Designing a nanobody against a DUF732 domain-containing protein

The target was a DUF732 domain-containing protein from Geodermatophilaceae.

Target sequence: MAACGGEADEEAVQTAPAAEPAEPTEPYDVYLEEMDSAGLTPEVKPDEAVSVAGNTCDNTLPEMREFLTTMQTLYTGTEYDHFLEGRAYFIDAYCPNIRVVYDAATEAVAGVIVPPAGS

Starting nanobody, numbered sequentially along the chain: QVQLVESGGGLVQAGGSLRLSCAASGRTDSIDVTAWFRQAPGKEREFVAAVFRNGYIIYADSVKGRFTISRDNAKNTVFLQMNSLKPEDTAVYYCAAFTLVDEDGELTVEVYWGQGTQVTVSS

Here is the predicted structure of the unmutated complex.
């Protein structure tokens, strides 16, 4: 058992390029990079980002449940799954402290049967 | 109860514009979301745009940058401005109002539909 001091470890993978492009620092650019890496089309446009953050970053768990339940009704099939993933990237970029609320709301609405539209 | 009446549909050339209206009456204070859907012949209904009570707006990817949803609270009316119309936008457009009901920790959605208005985009 080689229990050394916690921070001392082998840097066996030190081939990371020193000239690596600067990581995006603007929240929207971070969001775009994650969406692009996931092969998803950004749902939030640049001119909407402040409004979306203002609507999302202050949500309580009940408010997030209401929002996601509504989105389950609006979207079908993989549309909803893609929305969930994309919004998680947005939250991570703009208000990561809310991610725990978002994940809890996602779990709370999973498996809920949304009534059919109109009758 | 909420009643919705759509108007503004019609025939338009590709590249043209139309503005749809959705007038709400009845228990309009209970509406949490007003949305537009569309259904082309032989296809399933698809989401177009929605506006939430707090002003939040969301669009389907297929209409972003071409369609604009807006709301006039004084008239209890939601609009859909449709620009740069394409033949594939041809459909019956429906307005829907969503009321969220929370009973004993169980959240459900009640949906009220309008009658629909035909939009036909010719090439």

All structures and effects on binding described here were computed predictions, not measurements.

The first variant made two substitutions in the nanobody's CDR3, F98->L and L100->F. F98 had rested on target T70, T73 and L74, and L100 on target E66. Computed binding went up, and this became the working design. L98 kept target T70 and T73, while F100 lay against target T69 and T70; binder Y56 lost touch with target F67. Moving the aromatic ring along the loop may have fitted this target helix better, though neither substitution was tested alone.

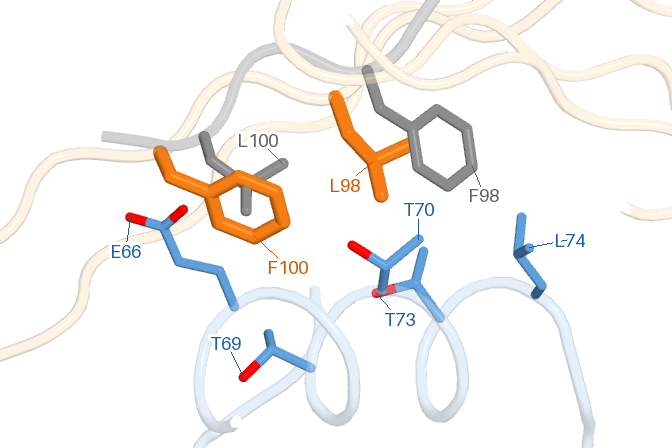
F98->L and L100->F beside target E66, T69, T70, T73 and L74, with old side chains in gray, new ones in orange and target residues in blue. Here and below, any dashes link polar atoms that lie close in one sampled model; the text goes by what most predictions agree on, which may be fewer bonds.

Next came Y56->F in CDR2, where the tyrosine lay against target N55. The substitution was predicted to be tolerated, with no clear gain, so Y56 stayed. F56 touched target V52 and N55, suggesting that the ring could do the job without its hydroxyl in this background.

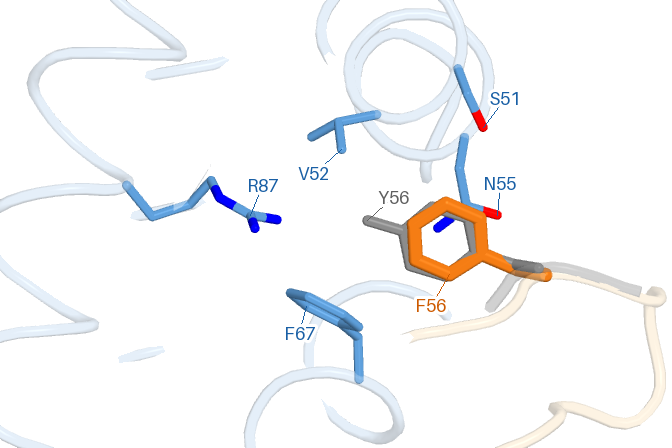
Y56->F with target S51, V52, N55, F67 and R87.

Another variant combined I58->V in CDR2 with T108->S and V109->I in CDR3. I58 had touched target F67 and M71, V109 had touched target T69, and T108 had no stable partner. The result was a better predicted binder, and all three substitutions were carried forward. V58 retained target M71, S108 stayed free, and I109 spanned target T69 and T70. Binder Y56 regained target F67, while L98 lost target T70 and F100 lost target T69. Isoleucine's extra carbon plausibly covered the threonines more fully, but the credit could not be divided.

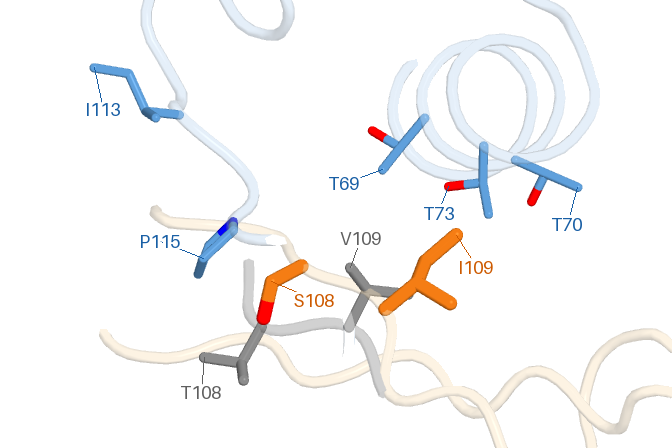
V109->I and T108->S with target T69, T70, T73, I113 and P115.

A35->S changed a CDR1 alanine that only grazed target L74. Computed binding held about level, and the alanine was kept. Serine made the same glancing contact, so a small added hydroxyl apparently mattered little there.

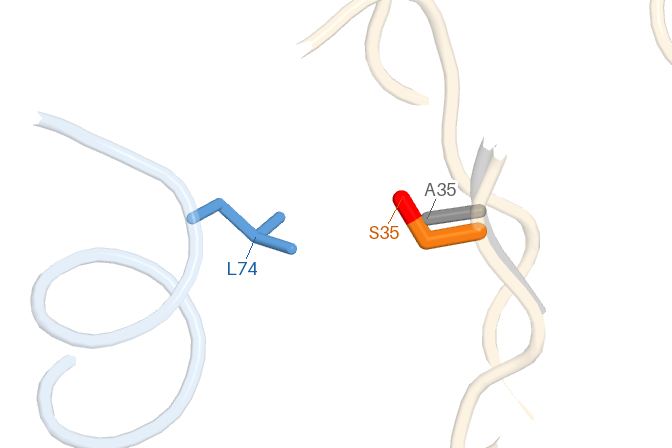
A35->S beside target L74.

V58->L in CDR2 was then tried with D102->N and G105->V in CDR3. V58 had sat against target M71, D102 had no lasting contact, and the backbone of G105 had hydrogen-bonded to target R65. The variant was predicted to bind about as well as the working design and was not adopted. L58 still met target M71, N102 just brushed target E66, and V105 kept the backbone bond, which needs no particular side chain. The largely unchanged contacts fitted the flat outcome.

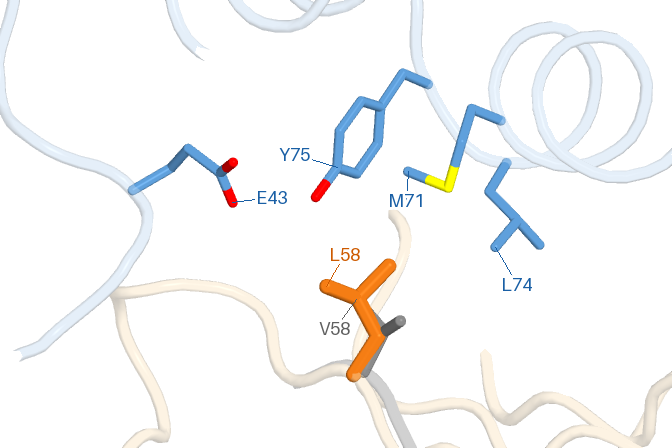
V58->L with target E43, M71, L74 and Y75.

The next pair was F52->Y in CDR2 and L107->T in CDR3. F52 had pressed against target F67 and T70, and L107 against target R65, E66 and T69. Computed binding went down sharply, and both were discarded. The new residues kept those partners, but binder Y56 lost target F67, and binder D102 came close to the likewise negative target E66. Charge repulsion, or the cost of burying new hydroxyls, may have contributed.

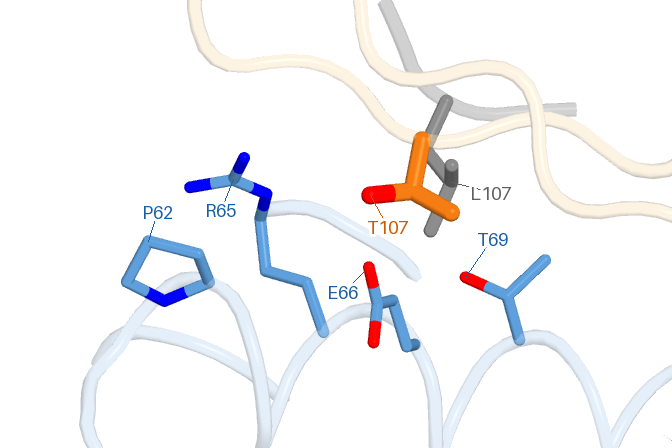
L107->T with target P62, R65, E66 and T69.

F52->I and Y56->V replaced two CDR2 rings with branched aliphatic side chains. F52 had contacted target F67 and T70, and Y56 target V52, N55 and F67. This was predicted to be very damaging and was not kept. I52 scarcely reached target T70, and V56 scarcely reached target N55. Binder N54 lost its hydrogen bond to target N55 and I109 left target T70, although A50 settled against target L74. The smaller side chains probably could not fill the space the rings had occupied.

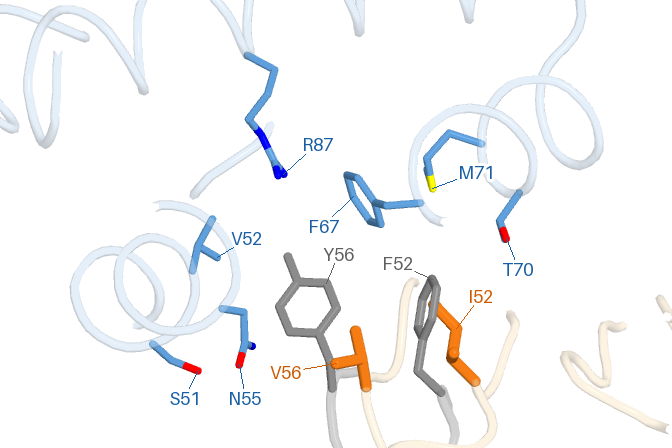
Y56->V and F52->I with target residues including V52, N55, F67 and T70.

In CDR3, L98->Y altered a leucine that leaned on target T73. The variant was a far poorer predicted binder, so leucine remained. No reliable bound arrangement emerged, leaving no contacts to explain the result. Since phenylalanine had fitted here in the starting design, ring size alone was not an obvious cause.

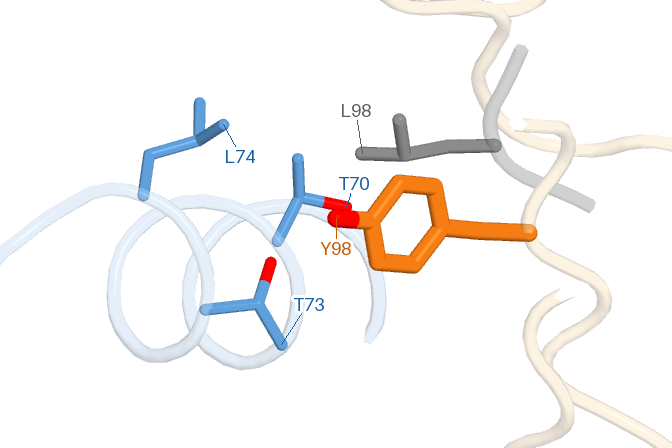
L98->Y with target T70, T73 and L74.

F52->Y was then made alone, adding a hydroxyl to the ring that lay on target F67 and T70. It was predicted to weaken binding greatly, and F52 was retained. Y52 held the same partners, but the hydrogen bond from binder N54 to target N55 disappeared. A polar group was probably hard to accommodate on this largely nonpolar patch. Because this substitution sufficed for a large loss, the effect of its earlier companion, L107->T, remained unknown.

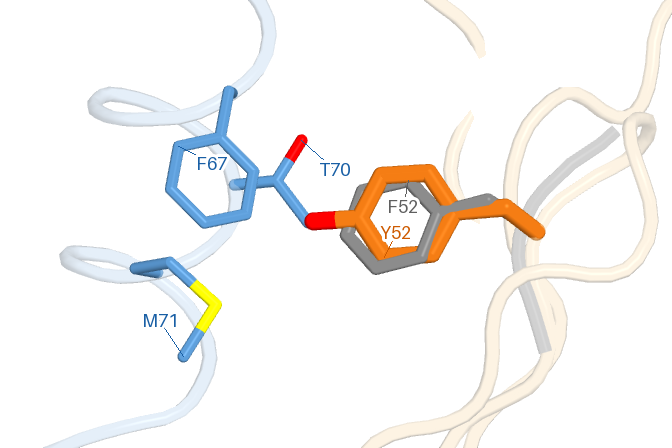
F52->Y with target F67, T70 and M71.

D102->Y replaced a CDR3 aspartate that had no consistent contact with the target. This substitution was predicted to strengthen binding and joined the working design. Y102 both lay against target E66 and hydrogen-bonded to it, although the backbone bond from binder G105 to target R65 was lost. Tyrosine can cover a glutamate's carbon stem while donating a bond to its carboxylate, which likely helped, as may the removal of a negative charge near that acid.

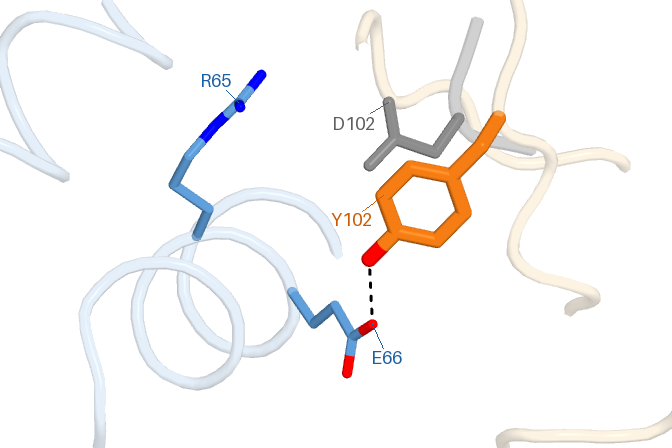
D102->Y beside target R65 and E66.

Three CDR3 substitutions followed: F100->Y, L107->F and I109->F. By this stage F100 touched target E66, L107 target E66 and T69, and I109 target T69 and T70. The variant was predicted to bind much worse and was set aside. Those contacts all persisted, Y100 added a hydrogen bond to target T70, and F109 reached target T73, while framework K64 lost target K45. The contacts did not explain so large a drop, though several enlarged side chains may have crowded the loop.

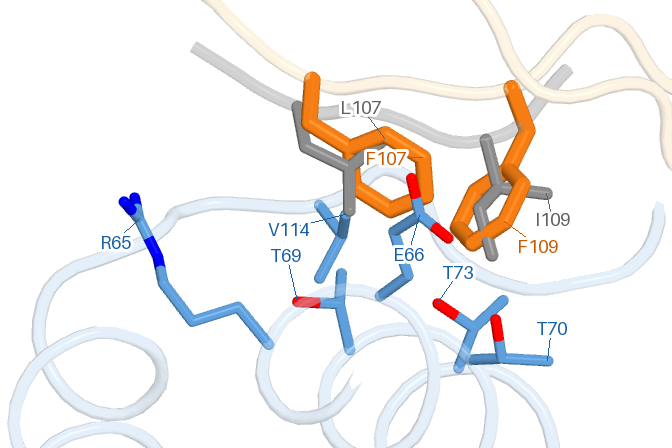
I109->F and L107->F with target R65, E66, T69, T70, T73 and V114.

Y56->S and Y102->N exchanged two tyrosines for small polar residues. Y56 had covered target V52, N55 and F67, and Y102 had engaged target E66. Computed binding went down steeply, and both tyrosines stayed. S56 only skimmed target N55, N102 found no steady partner, and the nanobody shifted on the target. Binder F47 gained target M71, but N54 lost its bond to target N55, and K64 let go of target E43 and K45. One or both rings probably helped hold the binder in position.

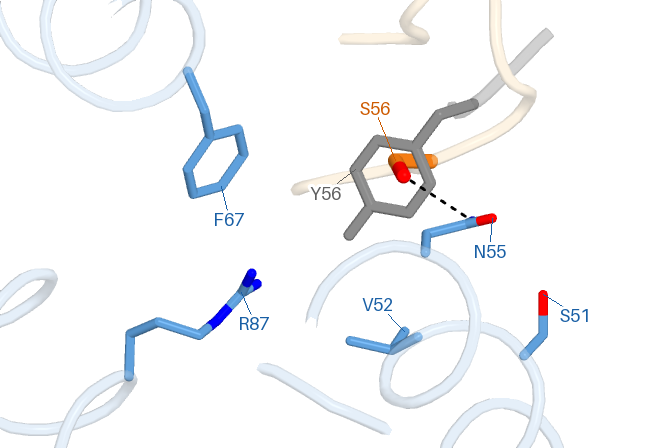
Y56->S with target S51, V52, N55, F67 and R87.

A50->G in CDR2 was paired with F100->M in CDR3. A50 had lightly touched target L74, and F100 had rested on target E66. Together they were predicted to be strongly damaging, and neither was kept. G50 made no stable contact, while M100 still met target E66. Among several rearrangements, binder F52 gained target M71 and Y56 bonded to target R87, but both N54 and Y56 lost target N55. Glycine and methionine are more flexible than the residues they replaced, so either may have loosened the binding surface.

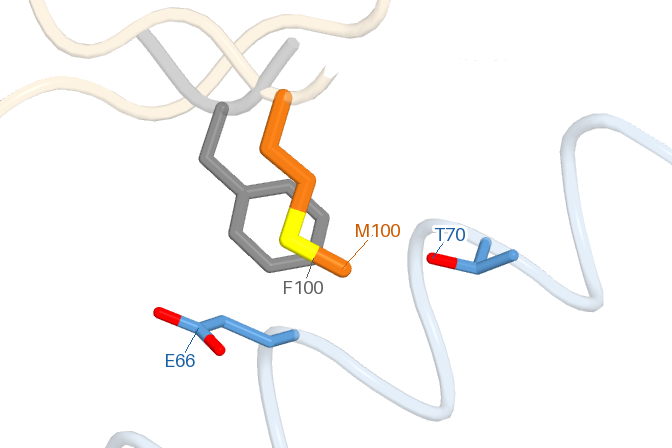
F100->M beside target E66 and T70.

The next variant carried Y56->F and Y102->R, at the tyrosines facing target V52, N55 and F67 and target E66, respectively. It was a much poorer predicted binder, leaving the working design unchanged. R102 formed a salt bridge with target E66, and F56 kept target V52 and F67 but lost N55. Binder K64 now merely rested on target E43, without its hydrogen bond there or its contacts with target K45 and E48. The new charge pair apparently could not offset the losses, though arginine's own effect was not isolated.

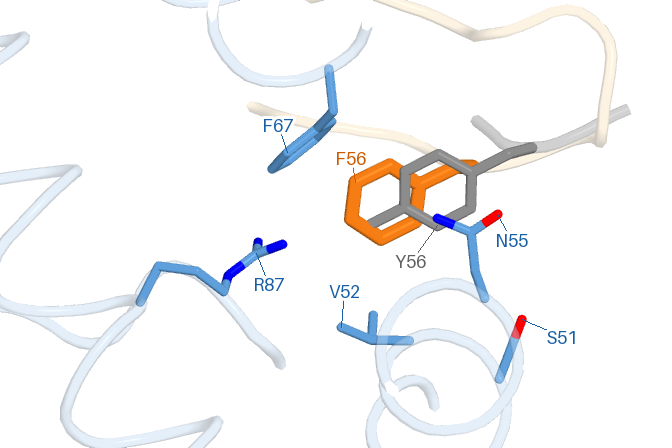
Y56->F among target S51, V52, N55, F67 and R87.

Y102->G removed the side chain that lay against and hydrogen-bonded to target E66. Computed binding went down, so tyrosine was kept. Glycine had no lasting contact and the other contacts were unchanged. This suggested that Y102 contributed through its own interactions, beyond simply displacing an aspartate.

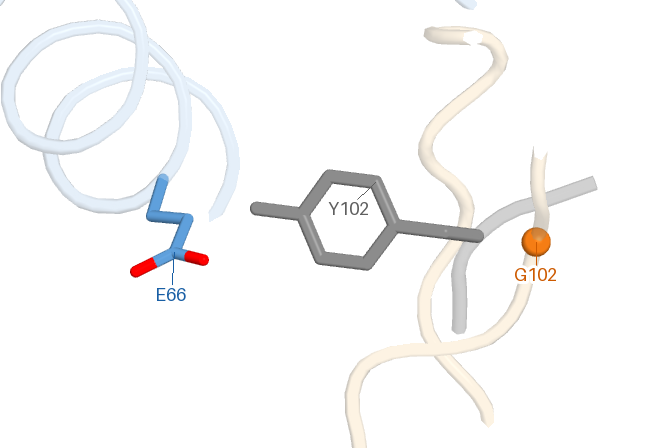
Y102->G beside target E66.

Y56->F was also combined with F100->H. Y56 had touched target V52, N55 and F67, and F100 target E66. The pair was predicted to weaken binding and was dropped. Both new rings kept those partners, and H100 added a hydrogen bond to target T70, while binder K64 no longer lay against target E48. The new bond may not have repaid the cost of taking a polar ring out of water, but either substitution could have been responsible.

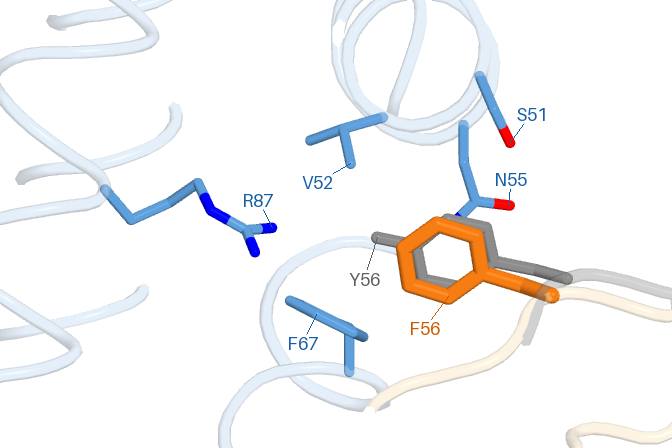
Y56->F near target S51, V52, N55, F67 and R87.

Another variant brought together Y56->W, F100->Y and L107->R. Y56 had contacted target V52, N55 and F67, F100 target E66, and L107 target E66 and T69. It was predicted to bind far worse and was not carried forward. W56 traded target N55 for R87, Y100 bonded to target T70, and R107 made a salt bridge with target E66 and hydrogen bonds to that residue's backbone and to target T69. However, the nanobody moved: V33 lost target T70, K64 lost its bond to target E43, and N54 now bonded to target N55 through its backbone. The larger residues may have gained their contacts at the expense of the overall fit.

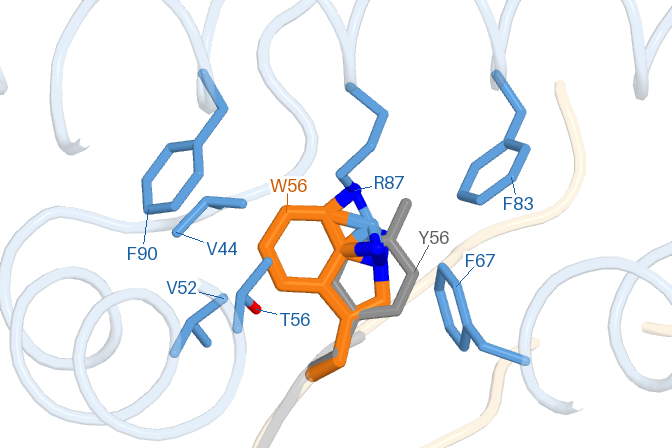
Y56->W, with the old binder laid onto the new pose, near target residues including V52, F67, F83 and R87.

Y56->F was then tested alone in the current working design, where the tyrosine touched target V52, N55 and F67. Computed binding went down, and Y56 remained. F56 had the same partners, so the contacts gave no explanation. The substitution had been tolerated earlier, which suggested that the hydroxyl's value depended on the surrounding sequence. It might also have accounted for the loss seen alongside F100->H.

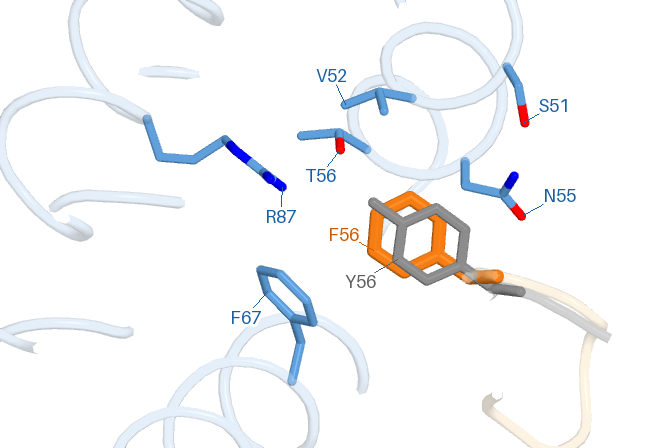
Y56->F with target S51, V52, N55, T56, F67 and R87.

The best design overall carried I58->V, F98->L, L100->F, D102->Y, T108->S and V109->I. It was predicted to bind far better than the starting nanobody, with a confidently modelled interface.

Final sequence: QVQLVESGGGLVQAGGSLRLSCAASGRTDSIDVTAWFRQAPGKEREFVAAVFRNGYIVYADSVKGRFTISRDNAKNTVFLQMNSLKPEDTAVYYCAALTFVYEDGELSIEVYWGQGTQVTVSS

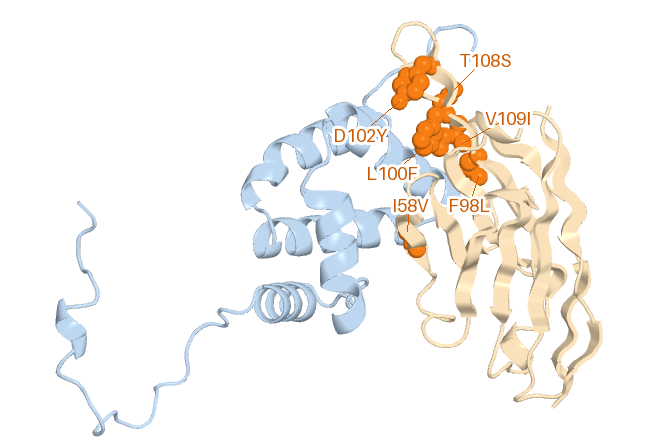
The final complex, with the target in pale blue, the binder in pale orange and side chains that differ from the start as orange spheres.

Taken together, the predictions favored a binder that covered the target's helical surface from E66 to L74 with well-fitted, mostly nonpolar side chains. In CDR3 that meant leucines at 98 and 107, phenylalanine at 100 and isoleucine at 109, plus a tyrosine at 102 to engage target E66, the only gain traced to a single substitution. In CDR2 they favored phenylalanine at 52 and tyrosine at 56 around target F67, with N54 bonding to target N55 and an aliphatic residue at 58 on target M71. Binder V33 covered target T70, framework F37 and F47 covered target L74, and K64 paired its positive charge with target E48, though none of these was varied.

The predictions disfavored tyrosine at binder positions 52 and 98, glycine at 102 and, in the best design, phenylalanine at 56. They also went against combinations that put a small residue at 56, enlarged 107 or 109, or replaced F100. Extra hydrogen bonds and salt bridges did not rescue those variants that gained them alongside losses elsewhere, so preserving the fit of the whole interface appeared to matter more than adding polar contacts.